# Designing a minibinder against a bacterial cupin type-2 domain-containing protein

Target sequence: MNPVNANIFKNIPDQLPEELIECIFKRDNIQIERIISQGHITPAGQWYDQDWDEWIMLLQGEATLLYEKDRQTFHLIAGDYLLIPAHTRHRVEWTPPGLHTIWLAAHLR

Starting binder sequence: QLSEEEKKEFIKAAKELLLEYMEEHGDEIFYKAGNAEVIKMLRYAKKFLSEKEANQVFADAIIEYFERKQ

The two are predicted to dock like this:
Amino acid sequence: MNPVNANIFKNIPDQLPEELIECIFKRDNIQIERIISQGHITPAGQWYDQDWDEWIMLLQGEATLLYEKDRQTFHLIAGDYLLIPAHTRHRVEWTPPGLHTIWLAAHLR
Amino acid sequence: QLSEEEKKEFIKAAKELLLEYMEEHGDEIFYKAGNAEVIKMLRYAKKFLSEKEANQVFADAIIEYFERKQ
């Protein structure tokens, strides 16, 4: 399903019971996703830990991202980007409730 | 200040310029040292485009860059 292949800011439900993750483009070595958060965070005690690099950019809204190592934090606003290297345990600590935070994520394999 | 036609042409040109930059530098644009110029281009575009319009141009360029790499 490619609901965002024409406009990344359209076709977003007003209320999201959970984070919405949609694949925009996928090939053997790359997957690009639109991610929409609305106060959602990584569940307590859970961490993402991937064998590949992930590049993220905030297109709208803001977020706080946390690395497990040294509890390093990143506060992102629209226009900010971050490369998350392979084997870097990370989690989303905060996104504003009631507002759509829109991310573009590229999984670089 | 831009007419609708001028905005349409600006969007098209901005996407083409971003694509040329991405193709010249390859995947290094996603690493901190390689993407400072992309951020400057995005900030400049926001002087003439809404934040949503500028971010859409950038997203379109990224998608097309990876489509061309096959």

Binding was never measured, and every structure and outcome here is a computational prediction.

Design 1. Scoring of N35→K, N55→L and E67→I places the design above the starting binder in predicted binding. The start has no reliable bound position, but this variant does. Binder K35, in a loop, forms a salt bridge with target D80 and packs and hydrogen-bonds with target Y81. On helix 3, L55 rests against target F9 and L59, and I67 against target F25. Each suits its partners, though their contributions cannot be separated. This design becomes the parent.

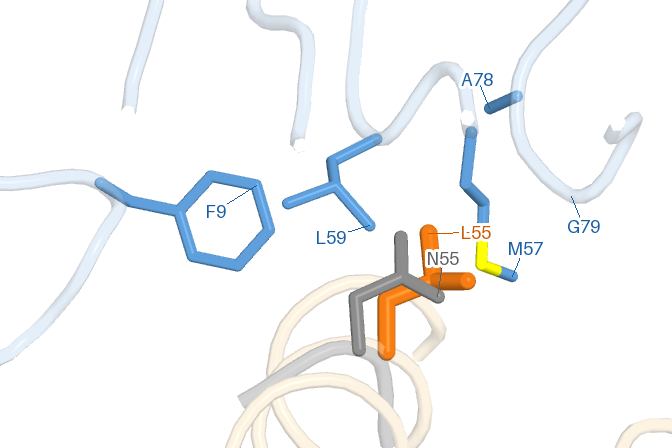
N55→L near target F9, M57 and L59, with the old side chain gray, the new one orange and target residues blue. These views use one predicted model apiece and draw its polar contacts as dashes; some don't hold up in repeat predictions, and the text doesn't count them.

Design 2. For the variant with I29→V and L55→E, the predicted verdict is strongly detrimental. The model no longer settles on a binding mode. Binder I29, on helix 1, only grazes target Y81 in the parent, so the likelier cause is burying a charged glutamate against target F9 and L59. The parent stays.

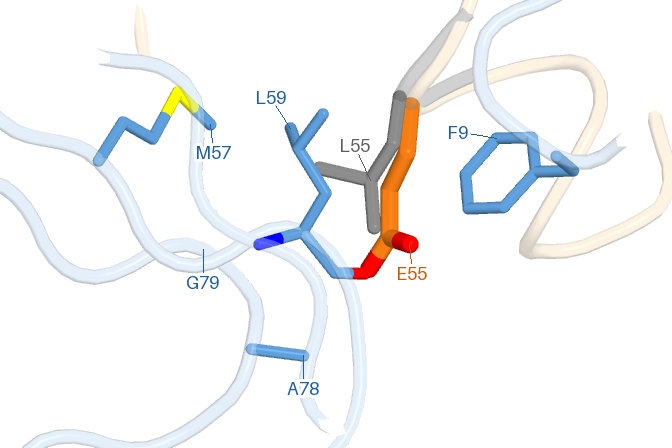
L55→E near target F9, M57 and L59.

Design 3. Relative to the parent, the combination of Y31→L, K35→Y and E51→Y is predicted to bind worse, and its placement is uncertain. In the parent, binder Y31 leans on target L108 and E51 skims target A78. Tyrosine at 35 cannot form the salt bridge to target D80, which is one plausible cost. None is kept.

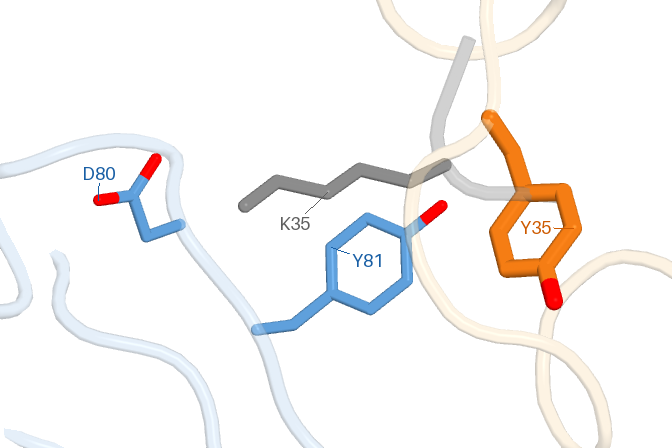
K35→Y beside target D80 and Y81.

Design 4. If Y31→I and I63→W are introduced, binding is predicted to be greatly impaired, with no dependable complex. Binder I63, on helix 3, fits against target I24 and L104, where tryptophan may be too bulky. The effect of changing Y31, next to target L108, is not separable. Both are dropped.

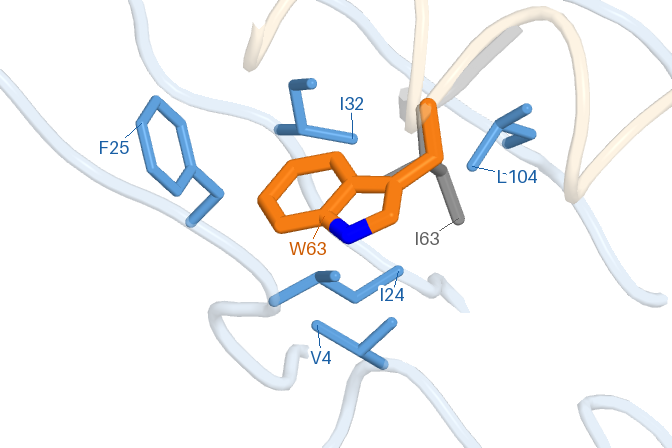
I63→W laid onto the parent's pose, near target I24, F25, I32 and L104.

Design 5. Scoring of Y31→W, K35→G and K52→Y puts predicted binding below the parent's. The binder's position is again unresolved. Glycine removes the charge that pairs with target D80, while tyrosine displaces a lysine that lies along target F9 and hydrogen-bonds to target Q60. Either could matter, as could the larger ring near target L108. The parent is retained.

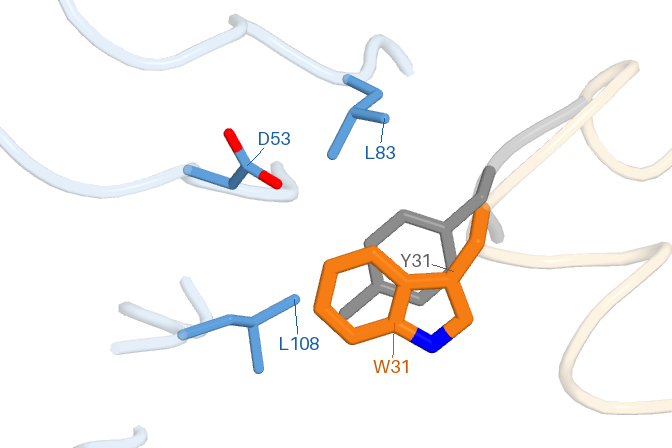
Y31→W near target D53, L83 and L108.

Design 6. The I29→Q and F66→Y variant receives a predicted verdict of severely detrimental and has no trustworthy pose. Binder F66, on helix 3, nestles among target I30, I32, A106 and L108. An added hydroxyl might be buried there without a hydrogen-bond partner, although the polar glutamine near target Y81 could share the blame. Neither is carried forward.

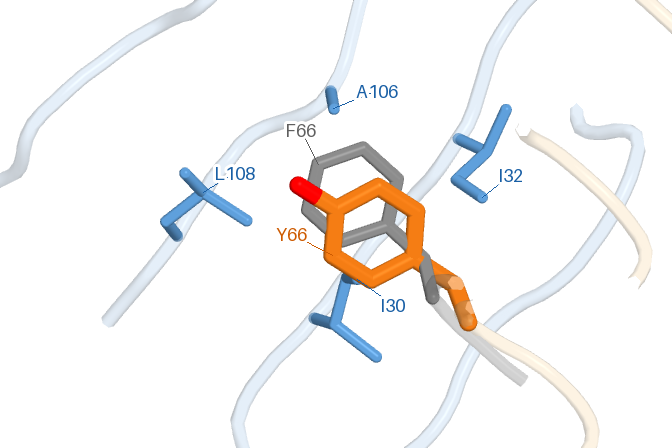
F66→Y among target I30, I32, A106 and L108.

Design 7. Compared with the parent, L55→N with Q56→E is expected to bind worse, and no clear docking emerges. Asparagine gives up leucine's hydrophobic contact with target F9 and L59. Binder Q56 packs against target N7 and I8 and hydrogen-bonds to the backbone of A6 and I8. Glutamate has a similar shape but cannot donate such bonds. The parent stands.

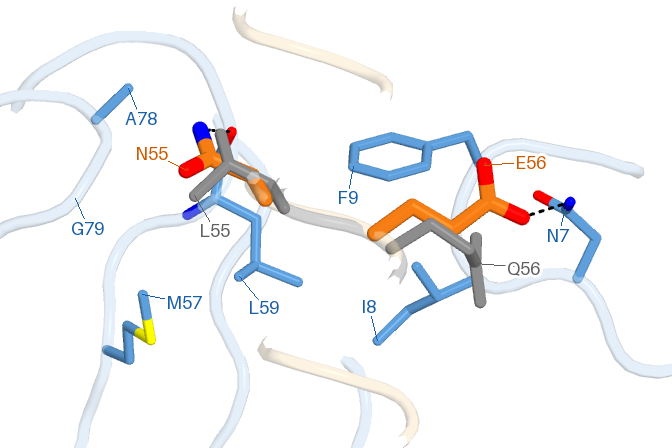
L55→N and Q56→E near target N7, I8, F9 and L59.

Design 8. If Y31→F, I63→V and F66→E are introduced, the prediction is a large impairment. The binding mode becomes uncertain. Phenylalanine keeps a ring at 31 and valine only shortens the side chain facing target I24 and L104. The leading suspect is therefore glutamate, a charge in the hydrophobic patch around target I30 and I32. All are discarded.

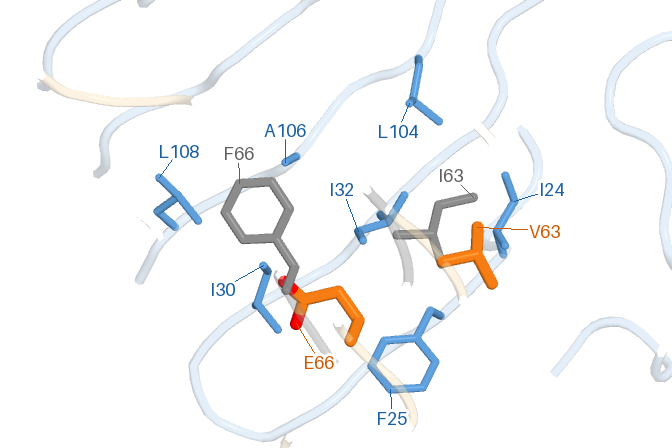
I63→V and F66→E near target I24, I30, I32, L104 and L108.

Design 9. Scoring of I29→V and A33→N ranks predicted binding above the parent's. Binder V29 brushes target W55 as well as Y81, while loop position 33 has no steady contact before or after, so the contacts do little to explain the gain. Valine's acceptability here does strengthen the case against L55→E in design 2. This is the new parent.

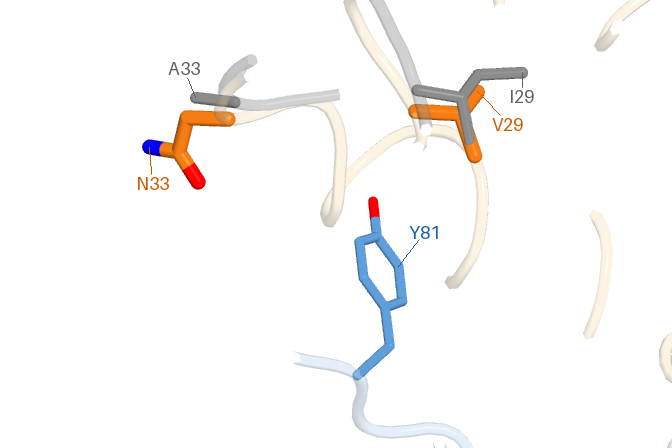
I29→V and A33→N, with target Y81.

Design 10. The variant carrying V29→A, A59→V and D60→E is predicted to be strongly detrimental, and the model cannot place it reliably. The original residues make only glancing contacts: V29 with target W55 and Y81, A59 with target L59 and L104, and D60 with target V4 and A6. These do not identify a cause. The parent is unchanged.

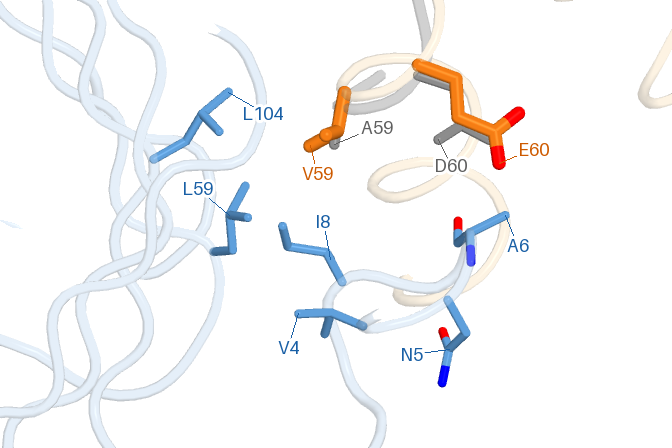
A59→V and D60→E near target V4, A6, L59 and L104.

Design 11. Relative to the parent, the design with L17→E, M22→F and A59→V is predicted to bind far better. On helix 3, V59 packs against target I8, L59 and L104, apparently filling space that alanine leaves open. Helix 1 positions 17 and 22 make no steady target contact but could act through the binder's fold, so valine cannot take sole credit. Binder V29 gains packing on target Y81 and a backbone hydrogen bond to W55, while K35, I63 and F66 lose some contacts. Design 10 also contained V59, which suggests its trouble lay with V29→A or D60→E. This design becomes the parent.

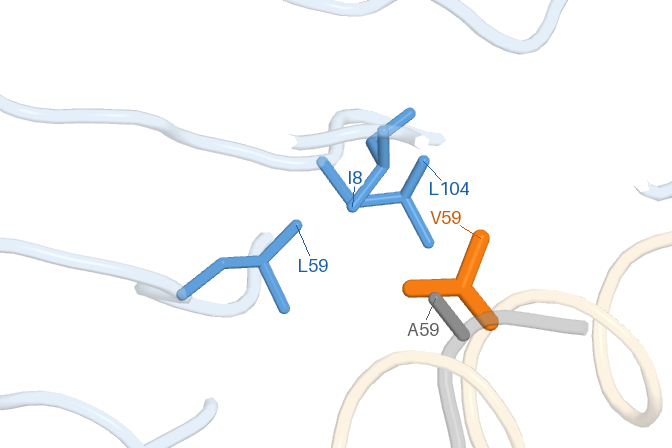
A59→V against target I8, L59 and L104.

Design 12. If A14→R and Y31→K are introduced, binding is predicted to improve. Position 14 has no steady target contact, and K31 trades tyrosine's packing on target L108 for a light touch on L83, so a ring at 31 appears dispensable. The neighboring loop rearranges its contacts. Binder G34 and A36 now pair backbone to backbone with target Y81 and G79, and K35 regains its salt bridge with D80, while N33 loses packing on L83. This fit along the target's strand may explain the gain. Both replacements join the parent.

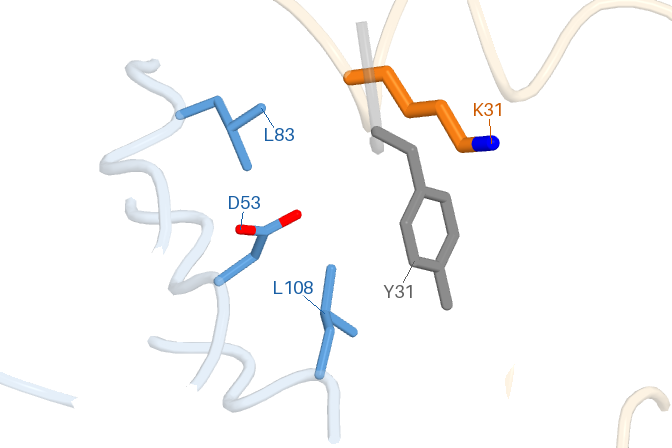
Y31→K near target D53, L83 and L108.

Design 13. Scoring of A36→Y, D60→H and I63→L places predicted binding below the parent's. Binder H60 gains hydrogen bonds to the backbone of target V4 and A6, and L63 reaches target I32 as well as I24. However, Y36 loses alanine's hold on target G79, and the G34 backbone pairing and K35 salt bridge also disappear. The loop's losses seem to outweigh gains elsewhere. The parent stays.

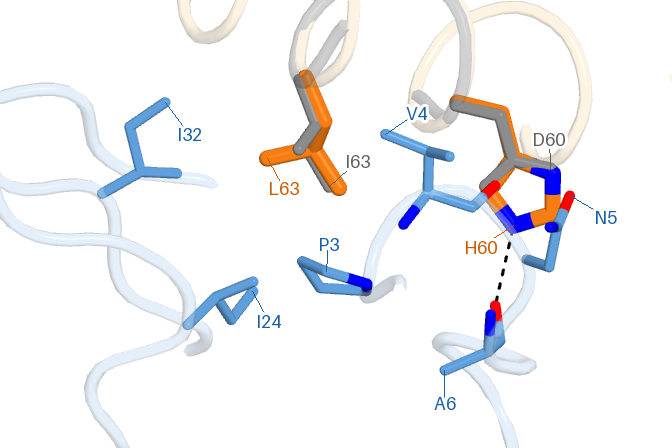
D60→H and I63→L near target V4, N5, A6, I24 and I32.

Design 14. For the F30→Y and K32→I variant, the predicted verdict is highly detrimental. At the end of helix 1, F30 packs against target W55, whereas Y30 meets L83 instead. Binder I32 settles on target Y81, which lysine only grazes, but V29 loses that partner and N33 loses its contacts with target L82 and L83. This stretch appears to have slipped out of its favored fit. Neither is kept.

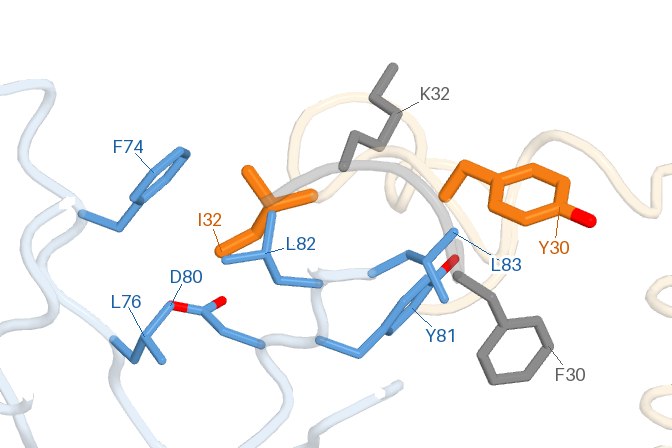
F30→Y and K32→I near target Y81, L82 and L83, with the parent laid onto the new pose.

Design 15. Against the parent, the design with F30→Y, N33→P and K52→N is expected to bind far worse, with no convincing pose. Binder N33 packs on target L82 and hydrogen-bonds to the L83 backbone, and proline, rigid and lacking a donor, may disrupt this. Asparagine at 52 may be too short to reach target F9 and Q60, and tyrosine again alters the ring facing target W55. All are dropped.

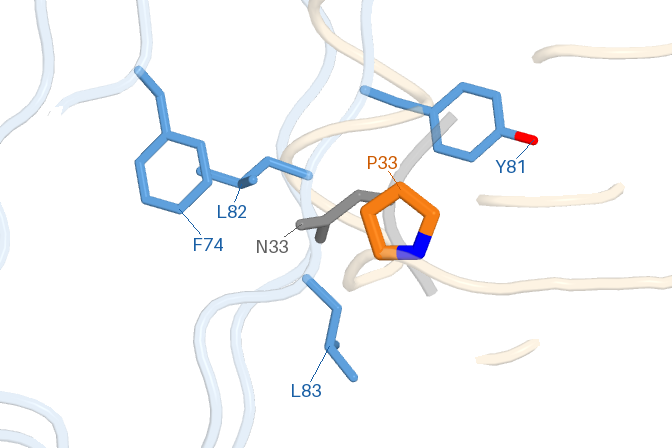
N33→P laid onto the parent's pose, near target Y81, L82 and L83.

Design 16. If K52→R and F58→L are introduced, binding is expected to be impaired. Binder R52 keeps lysine's contacts with target F9 and Q60, and L58 still packs on target M57. With the partners unchanged, the contacts do not explain the decline. The parent remains.

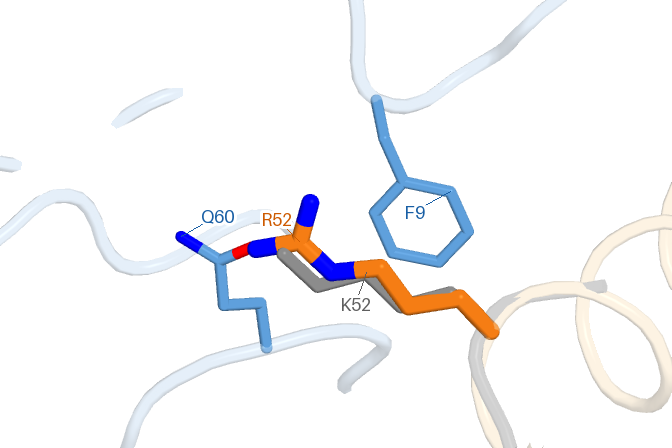
K52→R beside target F9 and Q60.

Design 17. Scoring of V59→M and I63→L leaves predicted binding far below the parent's, and the pose becomes unreliable. Methionine may be too long for the space valine occupies against target L59 and L104. Leucine still packs on target I24 in design 13, making it the weaker suspect, though that design also falls short. Neither is adopted.

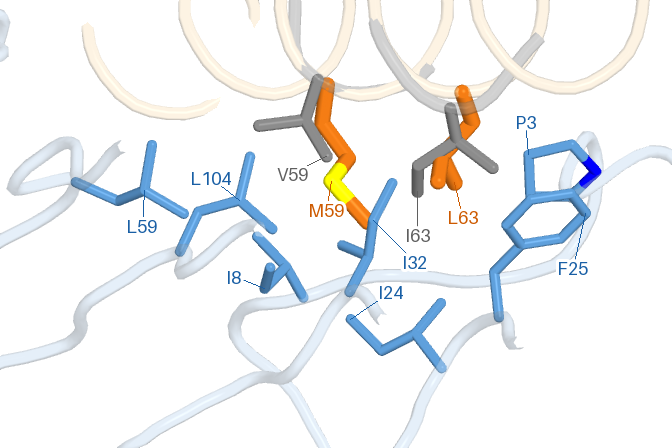
V59→M and I63→L near target I8, I24, L59 and L104.

The best overall is design 12, which has a confidently modelled interface and is predicted to bind far better than the start.

Final binder sequence: QLSEEEKKEFIKARKEELLEYFEEHGDEVFKKNGKAEVIKMLRYAKKFLSEKEALQVFVDAIIEYFIRKQ

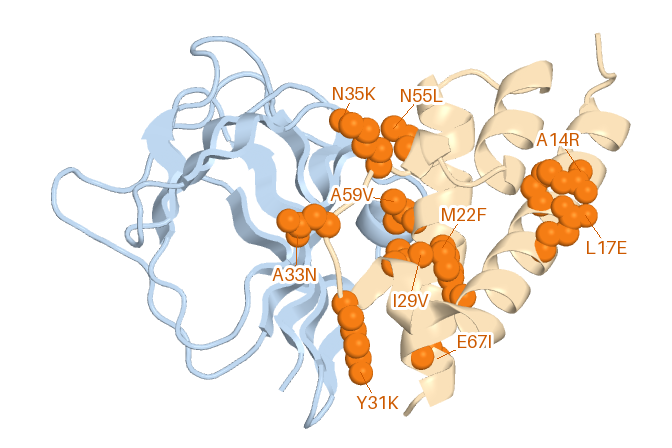
The final complex, with the target pale blue, the binder pale orange and side chains that differ from the start as orange spheres.

The predictions favor a hydrophobic face on binder helix 3, laid across the target's strands. It carries L55 against target F9 and L59, a compact V59 against L59 and L104, and F58 and I62 against M57 and W55 respectively. Further along, I63 meets target I24, F66 meets I30, I32 and L108, and I67 meets F25. At the margins, binder K52 and Q56 hydrogen-bond to target Q60 and the I8 backbone, and Q70 packs against F25, R27 and I30.

They also favor binder V29 and F30 against target W55, followed by a loop that tracks target G79 to L83. That loop uses N33 for a hydrogen bond, small residues at 34 and 36 for backbone pairing, and a positive K35 opposite target D80. Although the replacements always came in groups, the predictions argue against polar or charged side chains at binder 55 and 66, tyrosine at 30, side chains larger than valine at 59 or isoleucine at 63, and proline at 33 or bulky rings at 35 and 36.